User: The target is a MORN repeat protein from Halteria grandinella, possibly just one domain: MLDGNRHGYGIVYTTDNYGRAHLYECQWDQGTPIEGRYITIWSFTNSWHKYSGTLSHTYRLHGQGSWHHENGFSYQGGWNEGKWHGQGKAKHIGGSGYEGGWNDGMYHGQGRETDTDGGYREGEWKEQKAIGVHKYYNKEGHLLKIVDEDTKEELTEEEYQKRLK
The starting minibinder is: DELDKIIDELVKLFKEVEKLKKQGKYKDAEKVAEKILDIVDKLSEKYPDSSRFKNISYFAFLDYNMTQALLAESLKNQ

Modelled complex:
Amino acid sequence: MLDGNRHGYGIVYTTDNYGRAHLYECQWDQGTPIEGRYITIWSFTNSWHKYSGTLSHTYRLHGQGSWHHENGFSYQGGWNEGKWHGQGKAKHIGGSGYEGGWNDGMYHGQGRETDTDGGYREGEWKEQKAIGVHKYYNKEGHLLKIVDEDTKEELTEEEYQKRLK
Amino acid sequence: DELDKIIDELVKLFKEVEKLKKQGKYKDAEKVAEKILDIVDKLSEKYPDSSRFKNISYFAFLDYNMTQALLAESLKNQ
């Protein structure tokens, strides 16, 4: 592992037991990384990944940061020990994605999920599943339907308004 | 629906990975994370328009690689 006395700007290169390269270019405080960039090549797929943001004292992605995969996937937002957390936005190649709350890498709380055609839905999420009432829109922002995701029942606007009372 | 059932199974497996990591059982965590990858890989062409599936599949890939990093780190400290 890395020298515990590192302070200031520095670059650290290491390999793990699986032969993967890990490059940290960051600011250091008495052996603890603070903020910088982390680049890795995953040997199984031969693809690079780049993180820019804060790091935990155990070199995990933490706090606020951006992650980019060479195939075009990106995530920007909160991290907790290597997992998407808090508020953030994920985008896949082709334009689909999710913006909103995250917990342990999964959709959580209020969020908007966008499909590849630009249409989207908004509502509450728990553990990657839509819960409660979601509103669906086309890419122009026109409301298409309202669904109670707990029952899969489509609601009229009037029925939805009654639930708000 | 069928995707919701798949998501439920994956969530259970992710919780198992986290439990094992907290116990320091990184080899076991890696095996469960690999099982998750096998599941999402076999289904990779079934849900091309599902942002939920694509996102959890990418998270599975990320989690597996981070779990391997934890395991590698733990072995260097022995």
Where do they meet?

Reply: Binder helix 3 lies across target strands rich in aromatics, including Trp42, Trp67, Phe73 and Tyr107. Helix 1 meets target loops around Met106 and Lys129. All structures and outcomes here are a model's predictions, plausible but never measured.

User: Each round is compared with the reference, the best design so far. Suppose someone swaps binder Leu62 to Ala, in helix 3. Is that an upgrade?

Reply: No, a predicted downgrade. Leucine nestles against target Trp42, Trp67 and Trp79, while alanine reaches only Trp42, probably leaving this greasy hollow underfilled.

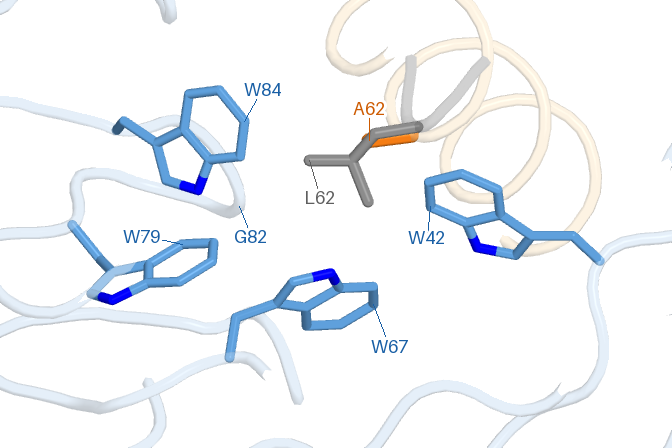
Leu62 to Ala near target Trp42, Trp67 and Trp79, with the old side chain gray, the new orange and target residues blue. Each close-up shows one of several predicted models, with close polar atoms joined by dashes; the discussion ignores those that don't recur across predictions.

User: Does Arg52 to Lys, in helix 3, weaken binding?

Reply: Yes, it is predicted to be far weaker. Arginine rests against target Tyr107 and Trp125, with backbone-mediated hydrogen bonds to Glu113 and Gln128. Lysine leaves the binder without a reliable placement, suggesting that positive charge cannot substitute for arginine's flat, hydrogen-bonding tip.

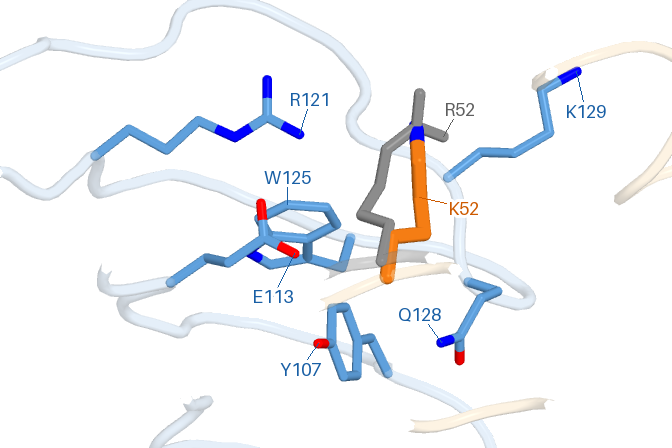
Arg52 to Lys near target Tyr107, Trp125 and Gln128.

User: Would Ile7 to Gly, in helix 1, be a step backward?

Reply: Yes, predicted binding worsens sharply. Isoleucine leans on target Gln128 and Lys129; with glycine, the complex becomes uncertain. Removing the side chain may cost both packing and helix stability.

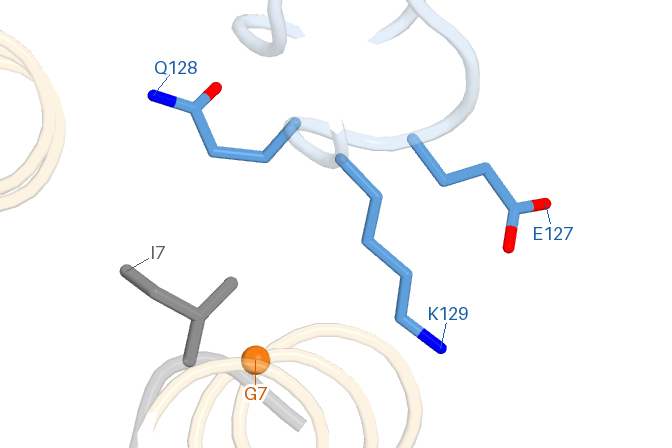
Ile7 to Gly near target Gln128 and Lys129.

User: Is the binder worse after Phe61 to Leu, in helix 3?

Reply: Yes, it is expected to bind worse. Both residues touch target Trp42 and Thr45, but binder Arg52 slips off target Tyr107 and Trp125. An aromatic ring may seat the helix better.

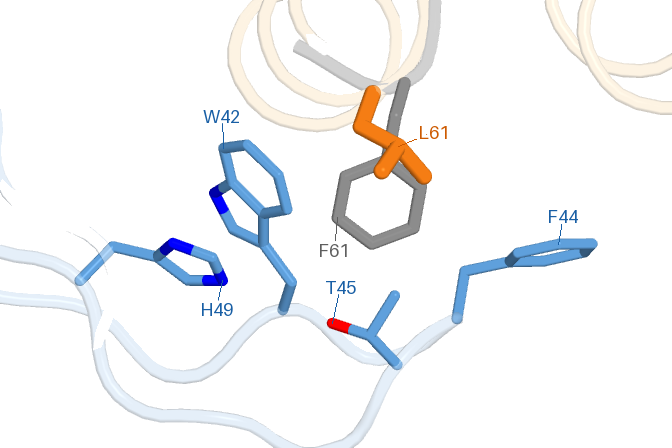
Phe61 to Leu near target Trp42 and Thr45.

User: Does Lys76 to His, near the end of helix 3, bind less or more avidly?

Reply: Less avidly, the model says. Lysine only grazes target Thr15 and Asn17, and the shorter histidine makes no lasting contact. Binder Lys54 also loses its hydrogen bond to target Ser96, so the cost may be indirect.

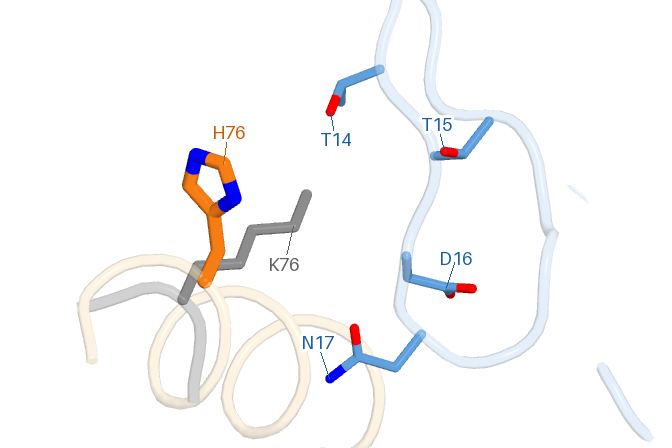
Lys76 to His near target Thr15 and Asn17.

User: Is binding gained or reduced with Asp1 to Asn, at the binder's tip?

Reply: Greatly reduced in the prediction, with no dependable docking. Asp1 has no persistent target partner, so the contacts don't explain this.

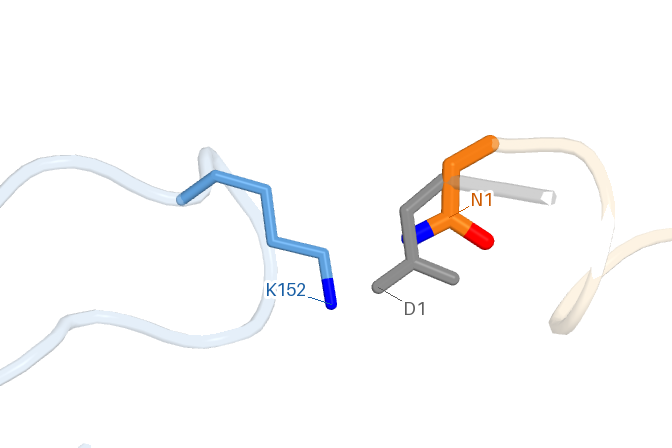
Asp1 to Asn with target Lys152.

User: Suppose we combine Asp4 to Val in helix 1 with Phe61 to Trp and Glu73 to Asp in helix 3. An upgrade?

Reply: No, a large predicted downgrade, with the binder's position unresolved. Valine cannot keep Asp4's salt bridge to target Lys152, and tryptophan might crowd target Trp42. Glu73 has no regular target contact. No single swap can be blamed.

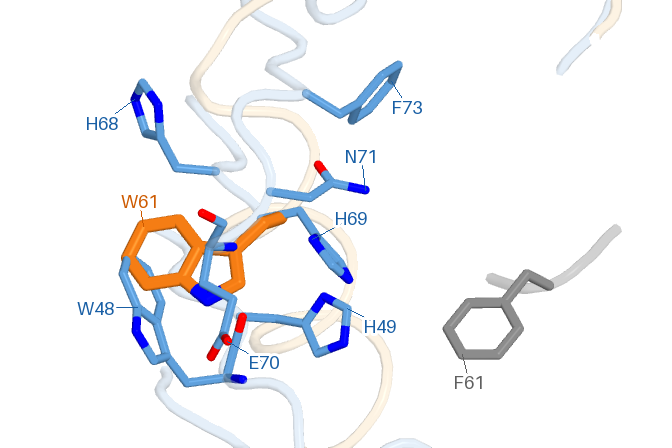
Phe61 to Trp, overlaid on the earlier pose, near target His49, His69 and Phe73.

User: Do Glu18 to Arg in helix 1, Tyr58 to His in helix 3 and Leu62 to Phe together weaken binding?

Reply: Yes, modelled binding is weaker. Position 18 trades a salt bridge with target Lys83 for one with Asp104. Histidine keeps target Phe73 but loses His69 and His92. Phenylalanine adds target Leu61 and Gly82, while binder Gln68 lets go of target Arg20. The bulkier ring might shift the helix, but these effects cannot be separated.

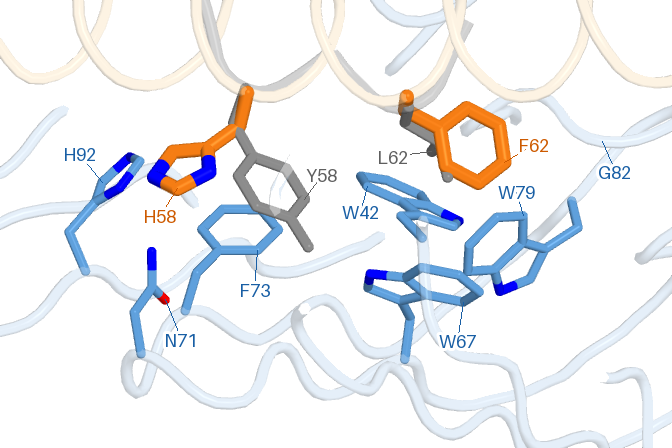
Leu62 to Phe and Tyr58 to His near target Trp67, Phe73 and Trp79.

User: Would Lys54 to Gln, in helix 3, be a step backward?

Reply: No, a predicted step forward, and the new reference. Both residues touch target His92 and hydrogen-bond to Ser96. Binder Asn55 gains a bond to target Gly105's backbone, though binder Leu62 loses target Trp79. A neutral amide may suit this spot better than a charge.

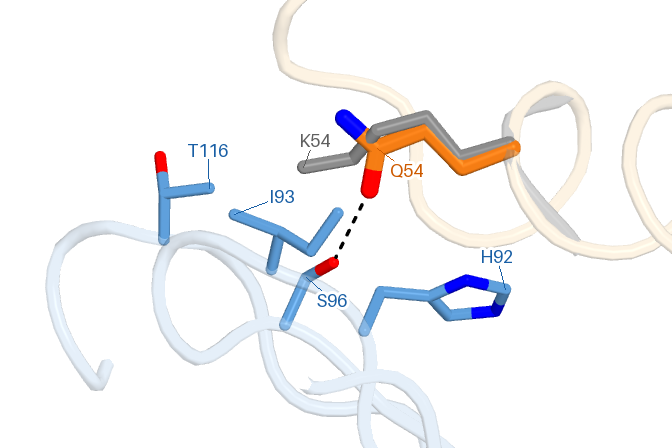
Lys54 to Gln near target His92 and Ser96.

User: Is the binder worse after Ile56 to Asn, in helix 3?

Reply: Yes, much worse by prediction. Isoleucine sits against target Gln128, whereas the asparagine variant finds no convincing fit. A polar group probably tolerates this snug position poorly.

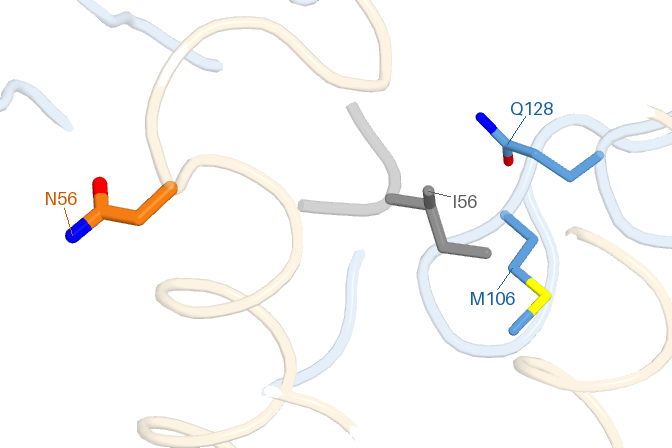
Ile56 to Asn, overlaid on the earlier pose, near target Met106 and Gln128.

User: Does Ser51 to Ile, early in helix 3, bind less or more avidly?

Reply: More avidly, as computed, so it joins Gln54 in the reference. Serine hydrogen-bonds to target Gly97 and Tyr107; isoleucine instead lies against Ser96, Gly97 and Glu113. Binder Asn55 now bonds to target His92 and Tyr107, and binder Tyr58 to target Asn71. Better packing and these new bonds seem to outweigh the losses.

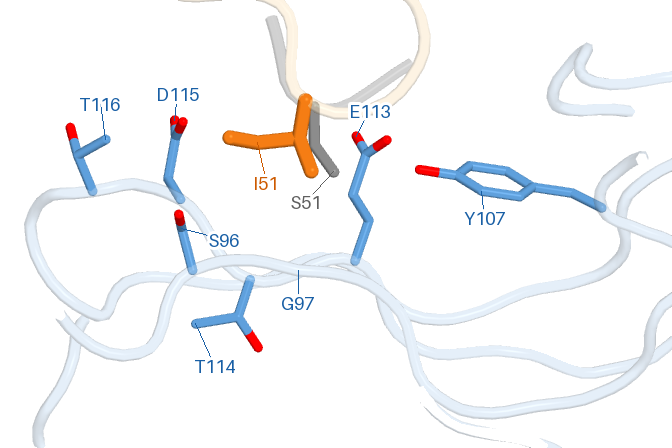
Ser51 to Ile near target Ser96, Gly97 and Glu113.

User: Is binding gained or reduced with Tyr58 to Glu?

Reply: Neither; predicted binding is about unchanged, and the reference stands. Tyrosine contacts target Trp67, His69, Asn71, Phe73 and His92. Glutamate keeps Phe73 and the hydrogen bond to Asn71, and adds one to His69, perhaps offsetting the lost ring.

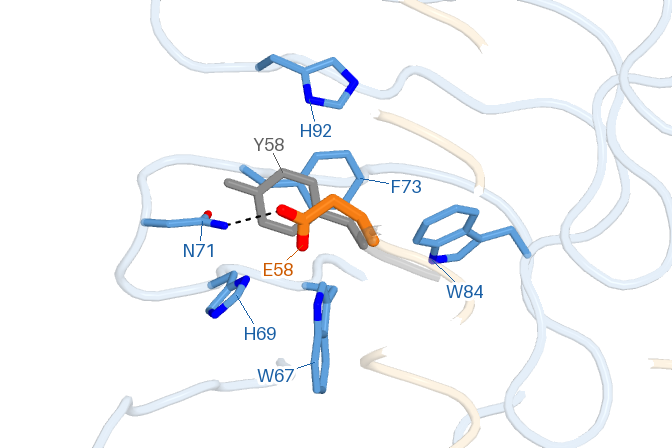
Tyr58 to Glu near target His69, Asn71 and Phe73.

User: Suppose someone swaps Arg52 to Tyr. Is that an upgrade?

Reply: No, a steep predicted downgrade. Arginine's hold on target Tyr107, Glu113 and Gln128 gives way to an uncertain complex. As with lysine, the inference is that this spot needs arginine's particular shape and bonding, despite target Arg121's like charge nearby.

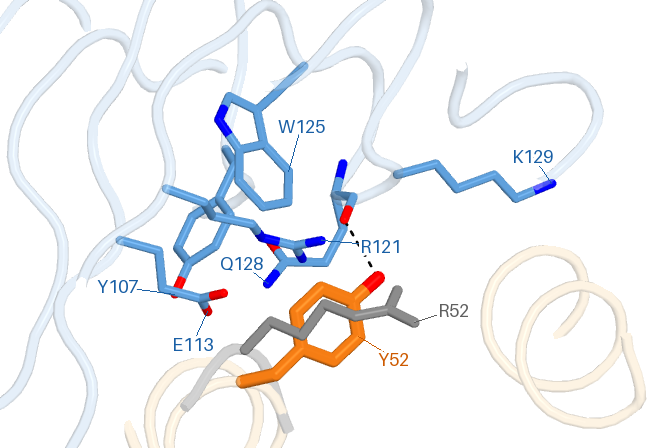
Arg52 to Tyr near target Tyr107, Arg121 and Gln128.

User: Do Tyr58 to Glu, Phe59 to Tyr and Phe61 to Tyr, all in helix 3, weaken binding?

Reply: No, expected binding is about the same, so none is kept. Glutamate again bonds to target His69 and Asn71. The tyrosines retain the phenylalanines' target partners: Lys83, Trp84, Gly105 and Met106 for position 59, Trp42 and Thr45 for 61. The rings seem to do the work.

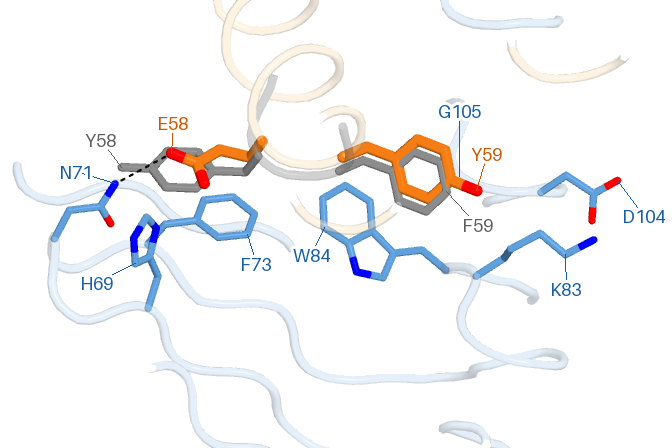
Tyr58 to Glu and Phe59 to Tyr near target His69, Asn71 and Trp84.

User: Would Asn55 to Gly, in helix 3, be a step backward?

Reply: Yes, computed binding worsens. Asparagine hydrogen-bonds to target His92 and Tyr107, while glycine merely brushes Phe73 and Trp84. Lost bonds and a floppier helix could both contribute.

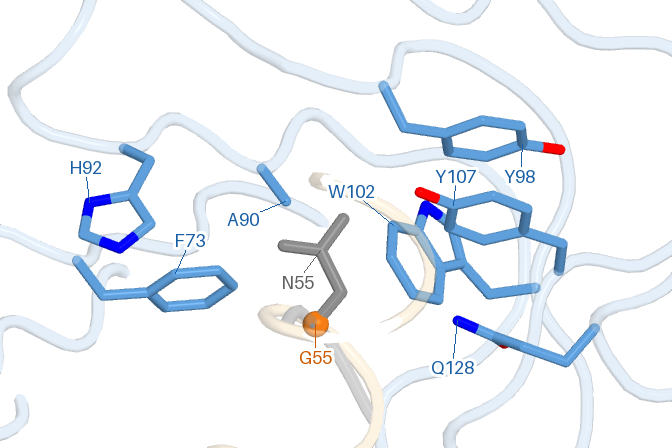
Asn55 to Gly near target His92 and Tyr107.

User: Is the binder worse after Phe59 to Ile?

Reply: Yes, it is predicted to bind far worse. Isoleucine keeps target Trp84 and Gly105 but loses Lys83 and Met106. Branched bulk apparently cannot cover these loops as a flat ring does.

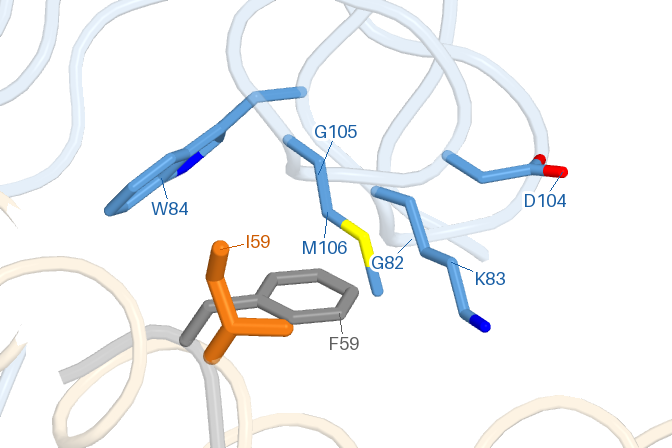
Phe59 to Ile near target Lys83, Trp84 and Met106.

User: With Asn55 to Thr, Leu70 to Met and Lys76 to Arg, all in helix 3, does it bind less or more avidly?

Reply: More avidly in the model, and all three are kept. Threonine preserves the bonds to target His92 and Tyr107 and adds packing against Trp102. Methionine, like leucine, touches target Arg60. Arginine bonds to target Thr15's backbone, where lysine in the reference bonds to Thr14. The credit cannot be divided.

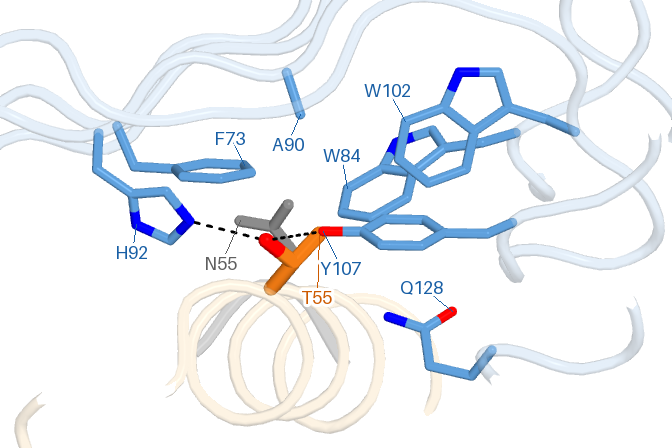
Asn55 to Thr near target His92, Trp102 and Tyr107.

User: Which design is best overall?

Reply: The one carrying Ile51, Gln54, Thr55, Met70 and Arg76, whose interface is confidently modelled and whose predicted binding far exceeds the start's: DELDKIIDELVKLFKEVEKLKKQGKYKDAEKVAEKILDIVDKLSEKYPDSIRFQTISYFAFLDYNMTQAMLAESLRNQ

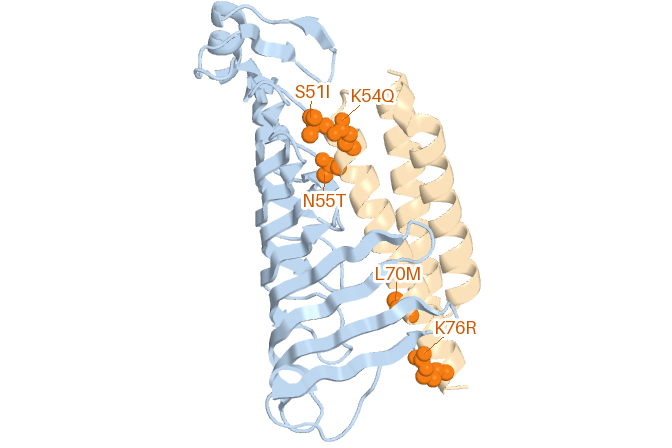
The final complex, target pale blue and binder pale orange, with changed side chains as orange spheres.

User: What does this target want from a binder?

Reply: The predictions favor an interface carried by binder helix 3: arginine at 52, aromatic rings at 59 and 61, and leucine at 62 among the target's tryptophans. They prefer isoleucine at 51 and 56, and at 7 in helix 1. Neutral hydrogen bonders suit 54 and 55, position 58 accepts tyrosine or glutamate, and 76 seems to suit a long, basic side chain.

They argue against replacing Arg52, putting glycine at 7 or 55, shrinking Leu62, making 56 polar, or trading the rings at 59 and 61 for aliphatic chains. Asp1 is also best retained, though its role is unexplained.